Biochemist: The target is a bacterial polymerase beta nucleotidyltransferase domain-containing protein.

Target sequence: MIEKRFLKENKIDKEAKARLTEIITNYLLEREDIIFAYLHGSFMEDNGFRDIDIALFMKEPVEELKTESDLSCDLREKTGYPVEVRIINRASVAFQMAILRKGSVLLSRSEDMRTDFIEKVGRKYREYVHFRNIVMSV

Starting nanobody, numbered sequentially: EVQLVESGGGLVQPGGSLRLSCAASGFTLRDYWMSWVRQAPGKGLEWIGRIIFLDLVIYNPSLKSLVTISRDNSKNTLYLQMNSLRAEDTATYYCARLSRRNREMDYWGQGTTVTVSS

Co-folded model of the target and the binder:
């Protein structure tokens, strides 16, 4: 495995980023089992990026590794850049919170389900932080 | 209720500049993708451009050098700056909100009319 610090950084202008975002969003909209999707990671910043990070919340995720691999491969072909697709239904609370705080929603077929997810993650994250604070204060 | 109100239209001479505003109410502008569209008299709709997250903008290539889309999230207002106006830019200009569900335009303003005439 090539270490990420040796991977090529990509620098593209803002218009190109917007076009890539549109390509990705149109592709994801073709799948009705994607309930909502976020774009996150270094692509969201003004700096260069190594890959395009996408988080999916799916209706009934099955064969998650295969789905992540297939979608990442298809999007690499369509965008010309490395794409990392992650299904977040059961990801760690820390990862989920990072996406919600720093990511941008690409699509949402159900705002009710997205809002429920946000609230659930927020509650779980506060519980995690609270527990650590209690342990640290002893 | 969602409302979009365009303003800033009027009569302008060829070669002039004009900035249109689109005041949004009933939703937070920064949370949505937005578009500007225009319709010249007797013609179909022409897409001008779209603003998404991080103020990234995609322009109609034929208009790219003449227009700039921006927004001020503190005023919940979208802007269209137009330069080097020509008679062919005479149109009613609309802003529209894009649905998160399918990225189609779900709410439109009533438009503001720009007339370019000497």
């Amino acid at each position: 495995m090539i270490e990420k610090r040796f991977l090529k950084e990509n620098k593209i202008d803002k218009e190109a980023k917007a076009r890539l975002t549109e390509i990705i969003t149109n592709y994801l909209l073709e799948r009705e089992d994607i309930i909502f999707a976020y774009l996150h990671g270094s692509f969201m910043e003004d700096n260069g990026f190594r890959d395009i990070d996408i988080a999916l919340f799916m209706k009934e995720p099955v064969e998650e590794l295969k789905t992540e691999s297939d979608l990442s491969c298809d999007l690499r072909e369509k965008t010309g850049y490395p794409v990392e697709v992650r299904i977040i239904n059961r990801a760690s609370v820390a990862f989920q919170m990072a996406i919600l705080r720093k990511g941008s929603v690409l699509l949402s077929r159900s705002e009710d389900m997205r809002t429920d997810f946000i609230e659930k993650v927020g509650r779980k994250y506060r519980e995690y932080v609270h527990f650590r604070n209690i342990v640290m204060s002893v | 209720e969602v409302q979009l109100v365009e303003s800033g239209g009027g009569l302008v001479q060829p070669g002039g500049s004009l900035r249109l505003s689109c005041a949004a109410s009933g939703f937070t502008l920064r949370d949505y993708w937005m578009s500007w569209v225009r319709q010249a008299p007797g013609k179909g709709l022409e897409w001008i451009g779209r603003i998404i997250f991080l103020d990234l903008v995609i322009y109609n290539p034929s208009l790219k050098s003449l227009v700039t889309i921006s927004r001020d999230n503190s005023k919940n207002t979208l802007y269209l700056q137009m330069n080097s106006l020509r008679a062919e830019d005479t149109a009613t200009y609309y802003c529209a909100r894009l649905s998160r569900r399918n990225r189609e335009m779900d709410y439109w303003g009533q438009g503001t009319t720009v007339t370019v005439s000497s």

Structural biologist: Every structure and outcome here is a prediction, untested by experiment.

Biochemist: What does F53I do in the binder's CDR2?

Structural biologist: It is predicted to be neutral, so the starting design remains our reference. Phenylalanine rests against target T21, L39, M44 and S104. Isoleucine keeps all but M44, suggesting the ring is dispensable.

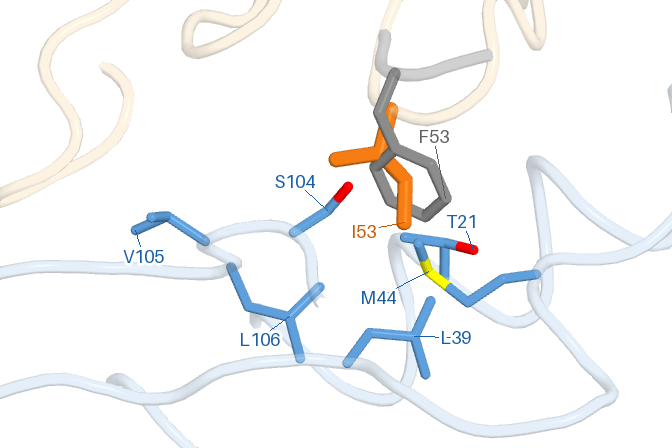
F53I near target T21, L39, M44 and S104, with the old side chain gray, the new one orange and target residues blue. The close-ups each come from a single predicted structure, whose polar contacts are dashed; only those that persist from model to model count as bonds in the text.

Biochemist: And smaller still, F53V?

Structural biologist: Also neutral in the prediction, and not kept. Valine retains only target S104, so the wider packing seems to add little.

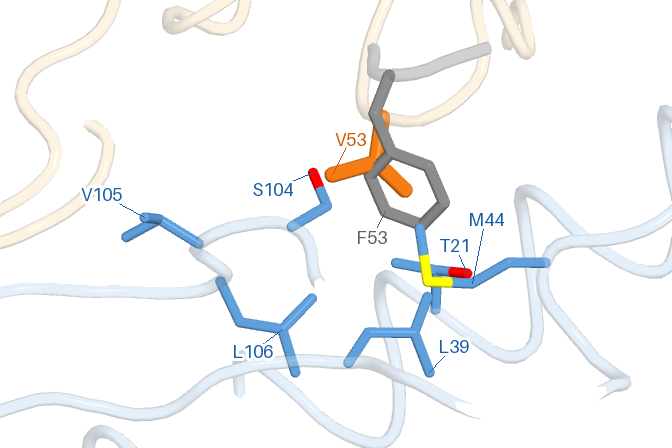
F53V with target T21, L39, M44 and S104.

Biochemist: What about R50E/L54E/R101Q?

Structural biologist: That is expected to hurt badly and is dropped. In the reference, binder R50 forms a salt bridge with target E22, while L54 and CDR3's R101 lie against target M44 and R109, respectively. The variant cannot be placed reliably. Repulsion from E22 is plausible, but the swaps aren't separated.

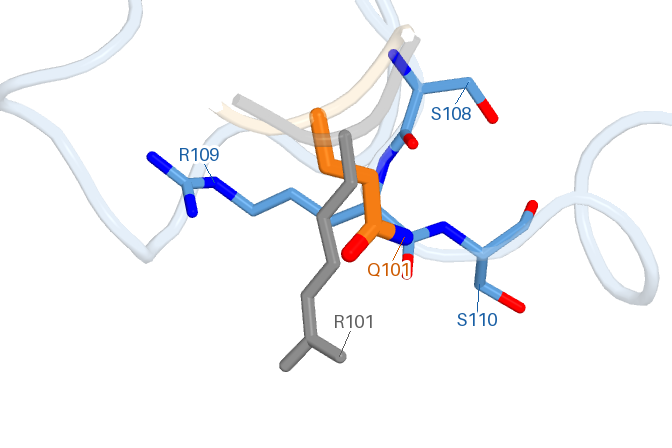
R101Q overlaid on the earlier pose, beside target S108, R109 and S110.

Biochemist: How does I58S fare?

Structural biologist: It is predicted to be beneficial and becomes the reference. This CDR2 isoleucine lies against target A18, R19 and E22; serine instead hydrogen-bonds to E22. A small hydroxyl probably suits this charged stretch of helix.

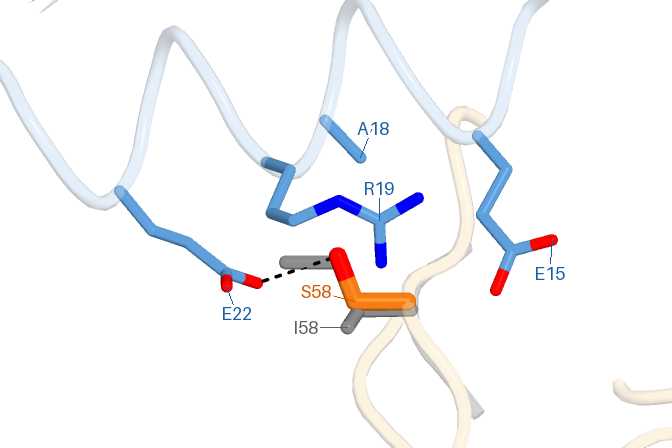
I58S with target A18, R19 and E22.

Biochemist: On that background, L54V/L56Y/R103W?

Structural biologist: Strongly deleterious, by prediction, and discarded. Beforehand, binder L54 meets target M44, L56 lies along target K14, K17 and A18, and R103 hydrogen-bonds to the target backbone at V105 and L106. The bulky rings may not fit, but without a trustworthy pose the cause stays open.

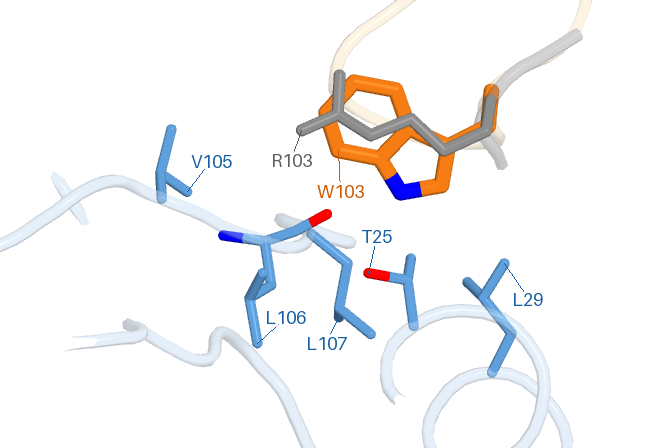
R103W overlaid on the earlier pose, near target T25, L29, V105 and L106.

Biochemist: What does L54A do alone?

Structural biologist: It is predicted to be neutral, and leucine stays. Alanine only grazes target M44. Binder F53 also reaches that methionine, which may make the loss tolerable.

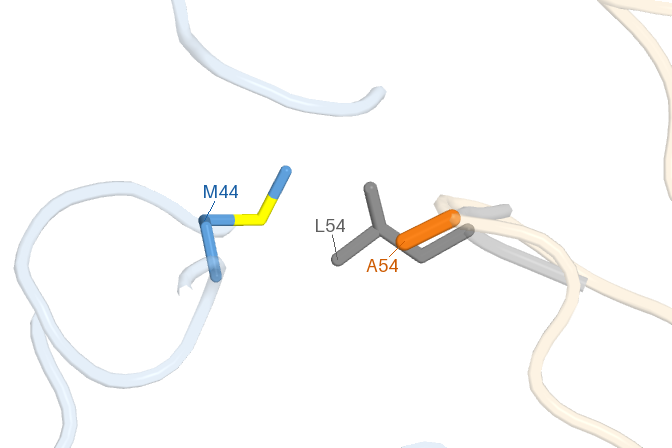
L54A beside target M44.

Biochemist: And F53Y/L54G/S58R?

Structural biologist: This step is expected to hurt, so the reference stands. Tyrosine keeps phenylalanine's partners, glycine loses target M44, and arginine trades serine's hydrogen bond for a salt bridge to target E22 and packing against R19 and E22. Glycine might loosen CDR2, though no single swap can be blamed.

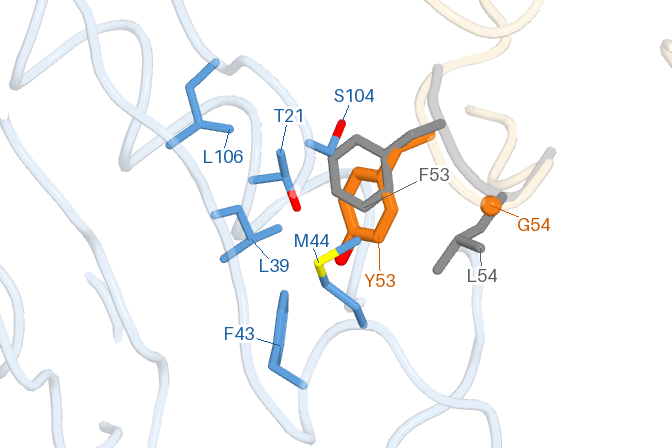
F53Y/L54G with target T21, L39, M44 and S104.

Biochemist: Suppose the tyrosine comes as F53Y/V57R/Y59Q?

Structural biologist: The combination is predicted to be deleterious and isn't kept. Tyrosine adds a hydrogen bond to target T21, and binder W33 gains contact with target E22. Binder positions 57 and 59 only skim the target before and after, so the contacts don't explain the loss.

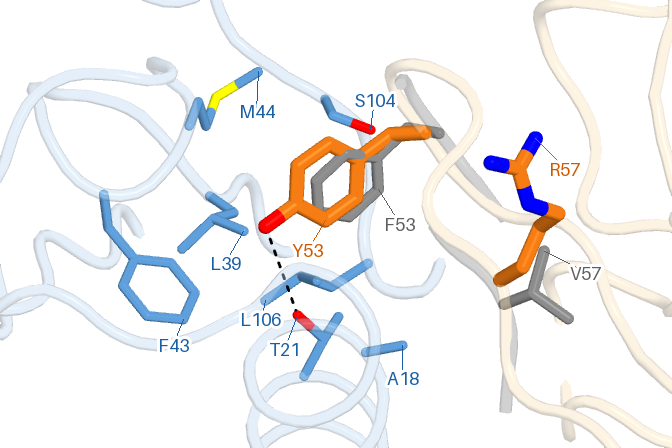
F53Y/V57R with target A18, T21, L39 and M44.

Biochemist: What about V57N by itself?

Structural biologist: It is expected to hurt, so valine stays. Both side chains merely brush target E15 and A18, asparagine also K14. Perhaps valine, which favors extended backbones, supports CDR2's shape better than asparagine or arginine.

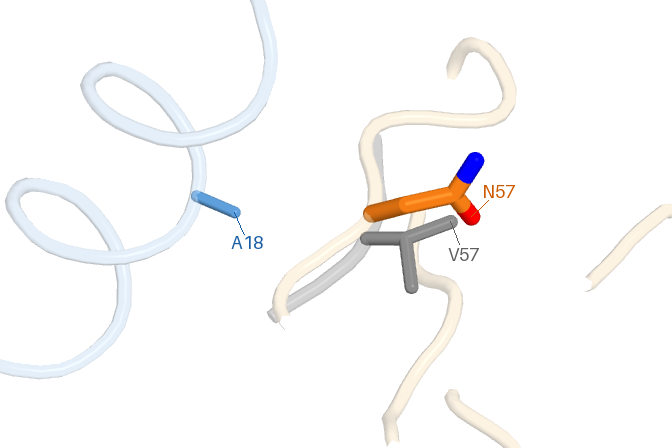
V57N beside target A18.

Biochemist: And I52L?

Structural biologist: That swap is expected to help and is carried forward. Both isomers sit in CDR2 against target A18 and T21. Leucine's different branching may fit the helix better, but the unchanged partners offer no explanation.

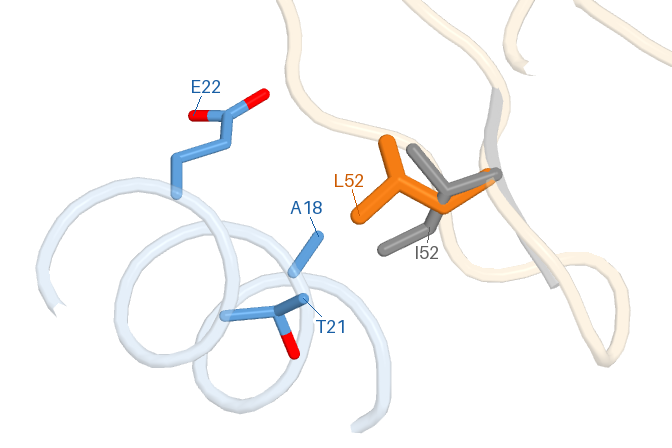
I52L with target A18, T21 and E22.

Biochemist: What happens with R50K/L56H/R101N?

Structural biologist: It is predicted to be strongly deleterious and is set aside. The swaps touch binder R50's salt bridge to target E22, L56's packing along the target helix, and R101, which now hydrogen-bonds to the backbone of target S108 and R109. No dependable pose emerges, so I can't say which matters, only that keeping the charge at position 50 doesn't protect this combination.

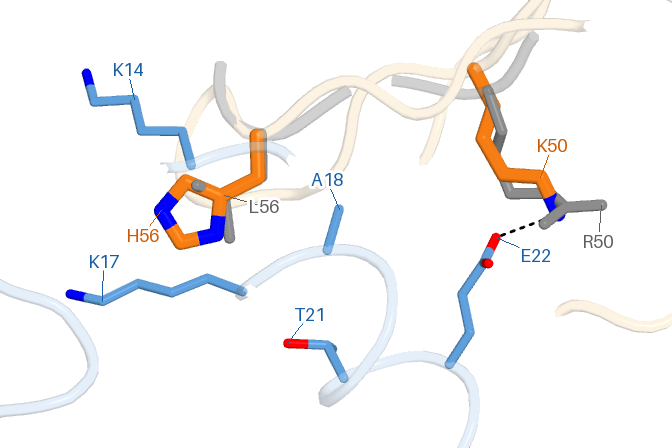
R50K/L56H with target K14, K17, A18 and E22.

Biochemist: How about F53V/R100L/R101A?

Structural biologist: This is predicted to be beneficial, and all three enter the reference. Binder R100 has a salt bridge to target E111 but sits near the like-charged R114. Leucine gives up both, and shifts its packing from target V105 to L107 and S108. Alanine loses target R109, yet both CDR3 positions keep their backbone hydrogen bonds with S108. Valine again contacts only target S104.

Meanwhile, binder D31 gains target V105 and a salt bridge with R114, and binder W33 exchanges target T21 for E22. Removing positive charge near the target's arginines may be what helps. F53V was neutral earlier, which points toward CDR3, but neither swap there is isolated.

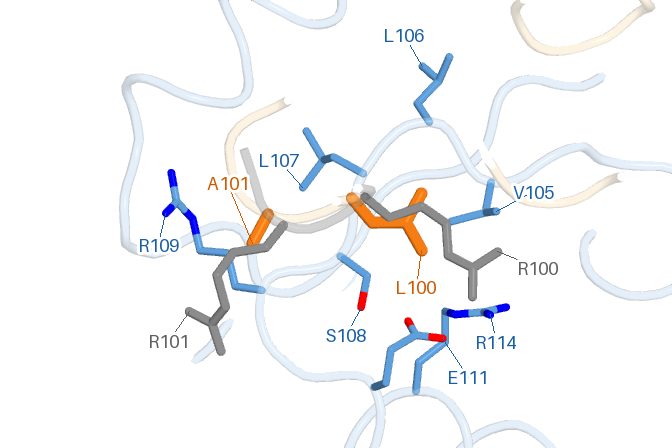
R100L/R101A with target L107, S108, R109, E111 and R114.

Biochemist: What does L54A do in this reference?

Structural biologist: Now it is expected to hurt severely, and leucine is retained. The reference has binder L54 against target M44, whereas the variant has no reliable placement. With binder F53 replaced by valine, leucine may be the remaining hold on M44, although other positions have changed too. A swap's neutrality can depend on its background.

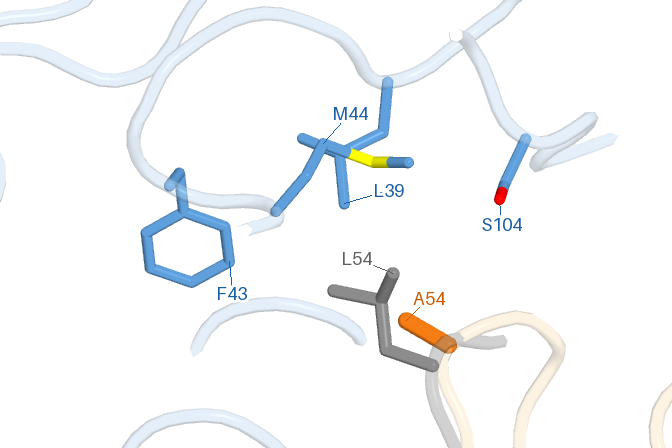
L54A overlaid on the earlier pose, near target L39, F43, M44 and S104.

Biochemist: And L29I/N102T/R103L in the binder?

Structural biologist: Together they are expected to help, and they are kept. Binder R103, by now hydrogen-bonding to target N26 and touching target L29, becomes a leucine against target T25 and L29. Binder T102 just reaches that same target leucine, while CDR1 position 29 makes no lasting contact either way. A better nonpolar match is plausible, but the credit belongs to the set.

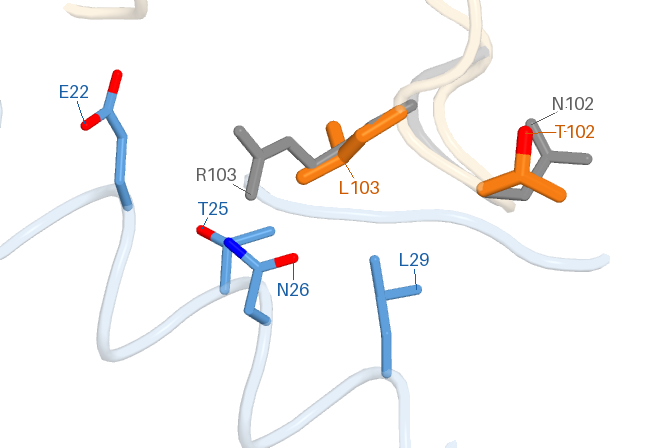
N102T/R103L with target T25, N26 and L29.

Biochemist: What about R50Y?

Structural biologist: The prediction is deleterious, so arginine stays. Tyrosine gives up the salt bridge and scarcely reaches target E22, and binder L52 loses its own contact with E22. That suggests the charge pair matters.

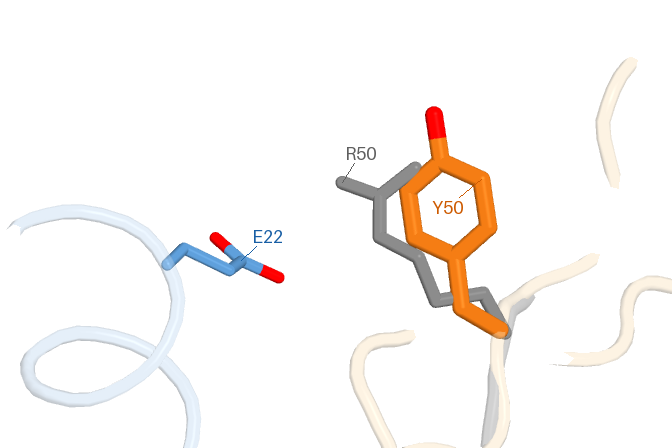
R50Y beside target E22.

Biochemist: And W33T/A101I/L103Y?

Structural biologist: It is expected to hurt greatly and isn't adopted. In CDR1, threonine loses tryptophan's packing against target E22 and T25. Isoleucine touches target R109 but lacks the backbone bond to S108, and tyrosine trades target L29 for a hydrogen bond to L106's backbone. New contacts appear elsewhere, but binder L52 loses target T21 and binder S58 loses target E22, suggesting a disturbed fit along the helix.

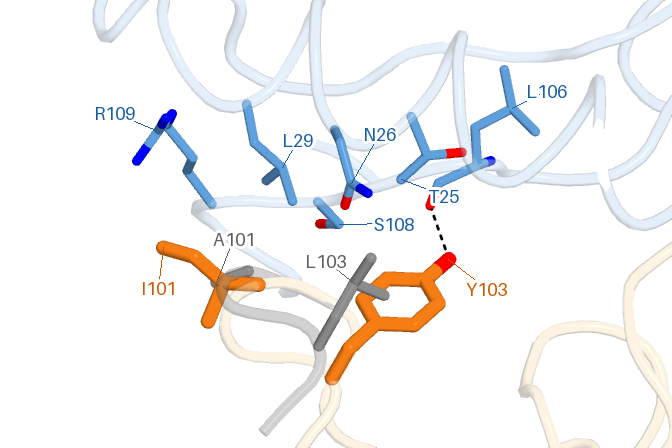
A101I/L103Y with target T25, L29, L106, S108 and R109.

Biochemist: Which design comes out best?

Structural biologist: The one carrying L29I/I52L/F53V/I58S/R100L/R101A/N102T/R103L. It is predicted to be far better than the start, with a confidently modelled interface.

Its sequence: EVQLVESGGGLVQPGGSLRLSCAASGFTIRDYWMSWVRQAPGKGLEWIGRILVLDLVSYNPSLKSLVTISRDNSKNTLYLQMNSLRAEDTATYYCARLSLATLEMDYWGQGTTVTVSS

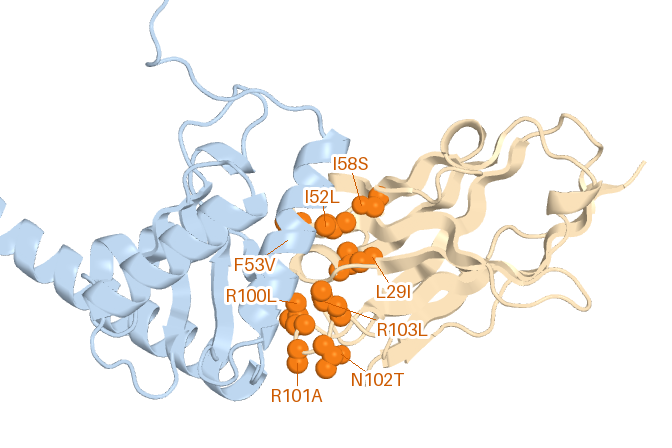
The final complex, with the target pale blue, the binder pale orange and side chains that differ from the start as orange spheres.

Biochemist: So what does this target want from a binder?

Structural biologist: The predictions favor surrounding target E22 with binder arginine at 50, a small hydrogen-bonding serine at 58 and tryptophan at 33. Binder leucines at 52, 56 and 103 cover the same helix, another at 54 meets target M44, and binder K64 and D31 pair with target E15 and R114, respectively. In CDR3, they favor backbone bonds to target S108 from an uncharged leucine and alanine at 100 and 101, though that evidence comes from combined swaps. Binder position 53 needs no ring.

They disfavor replacing binder R50, putting asparagine at 57, and trimming L54 in a design where position 53 is already small. Combinations that put rings at 56 or 103 also fare poorly, and an added hydrogen bond or salt bridge does not guarantee a predicted gain.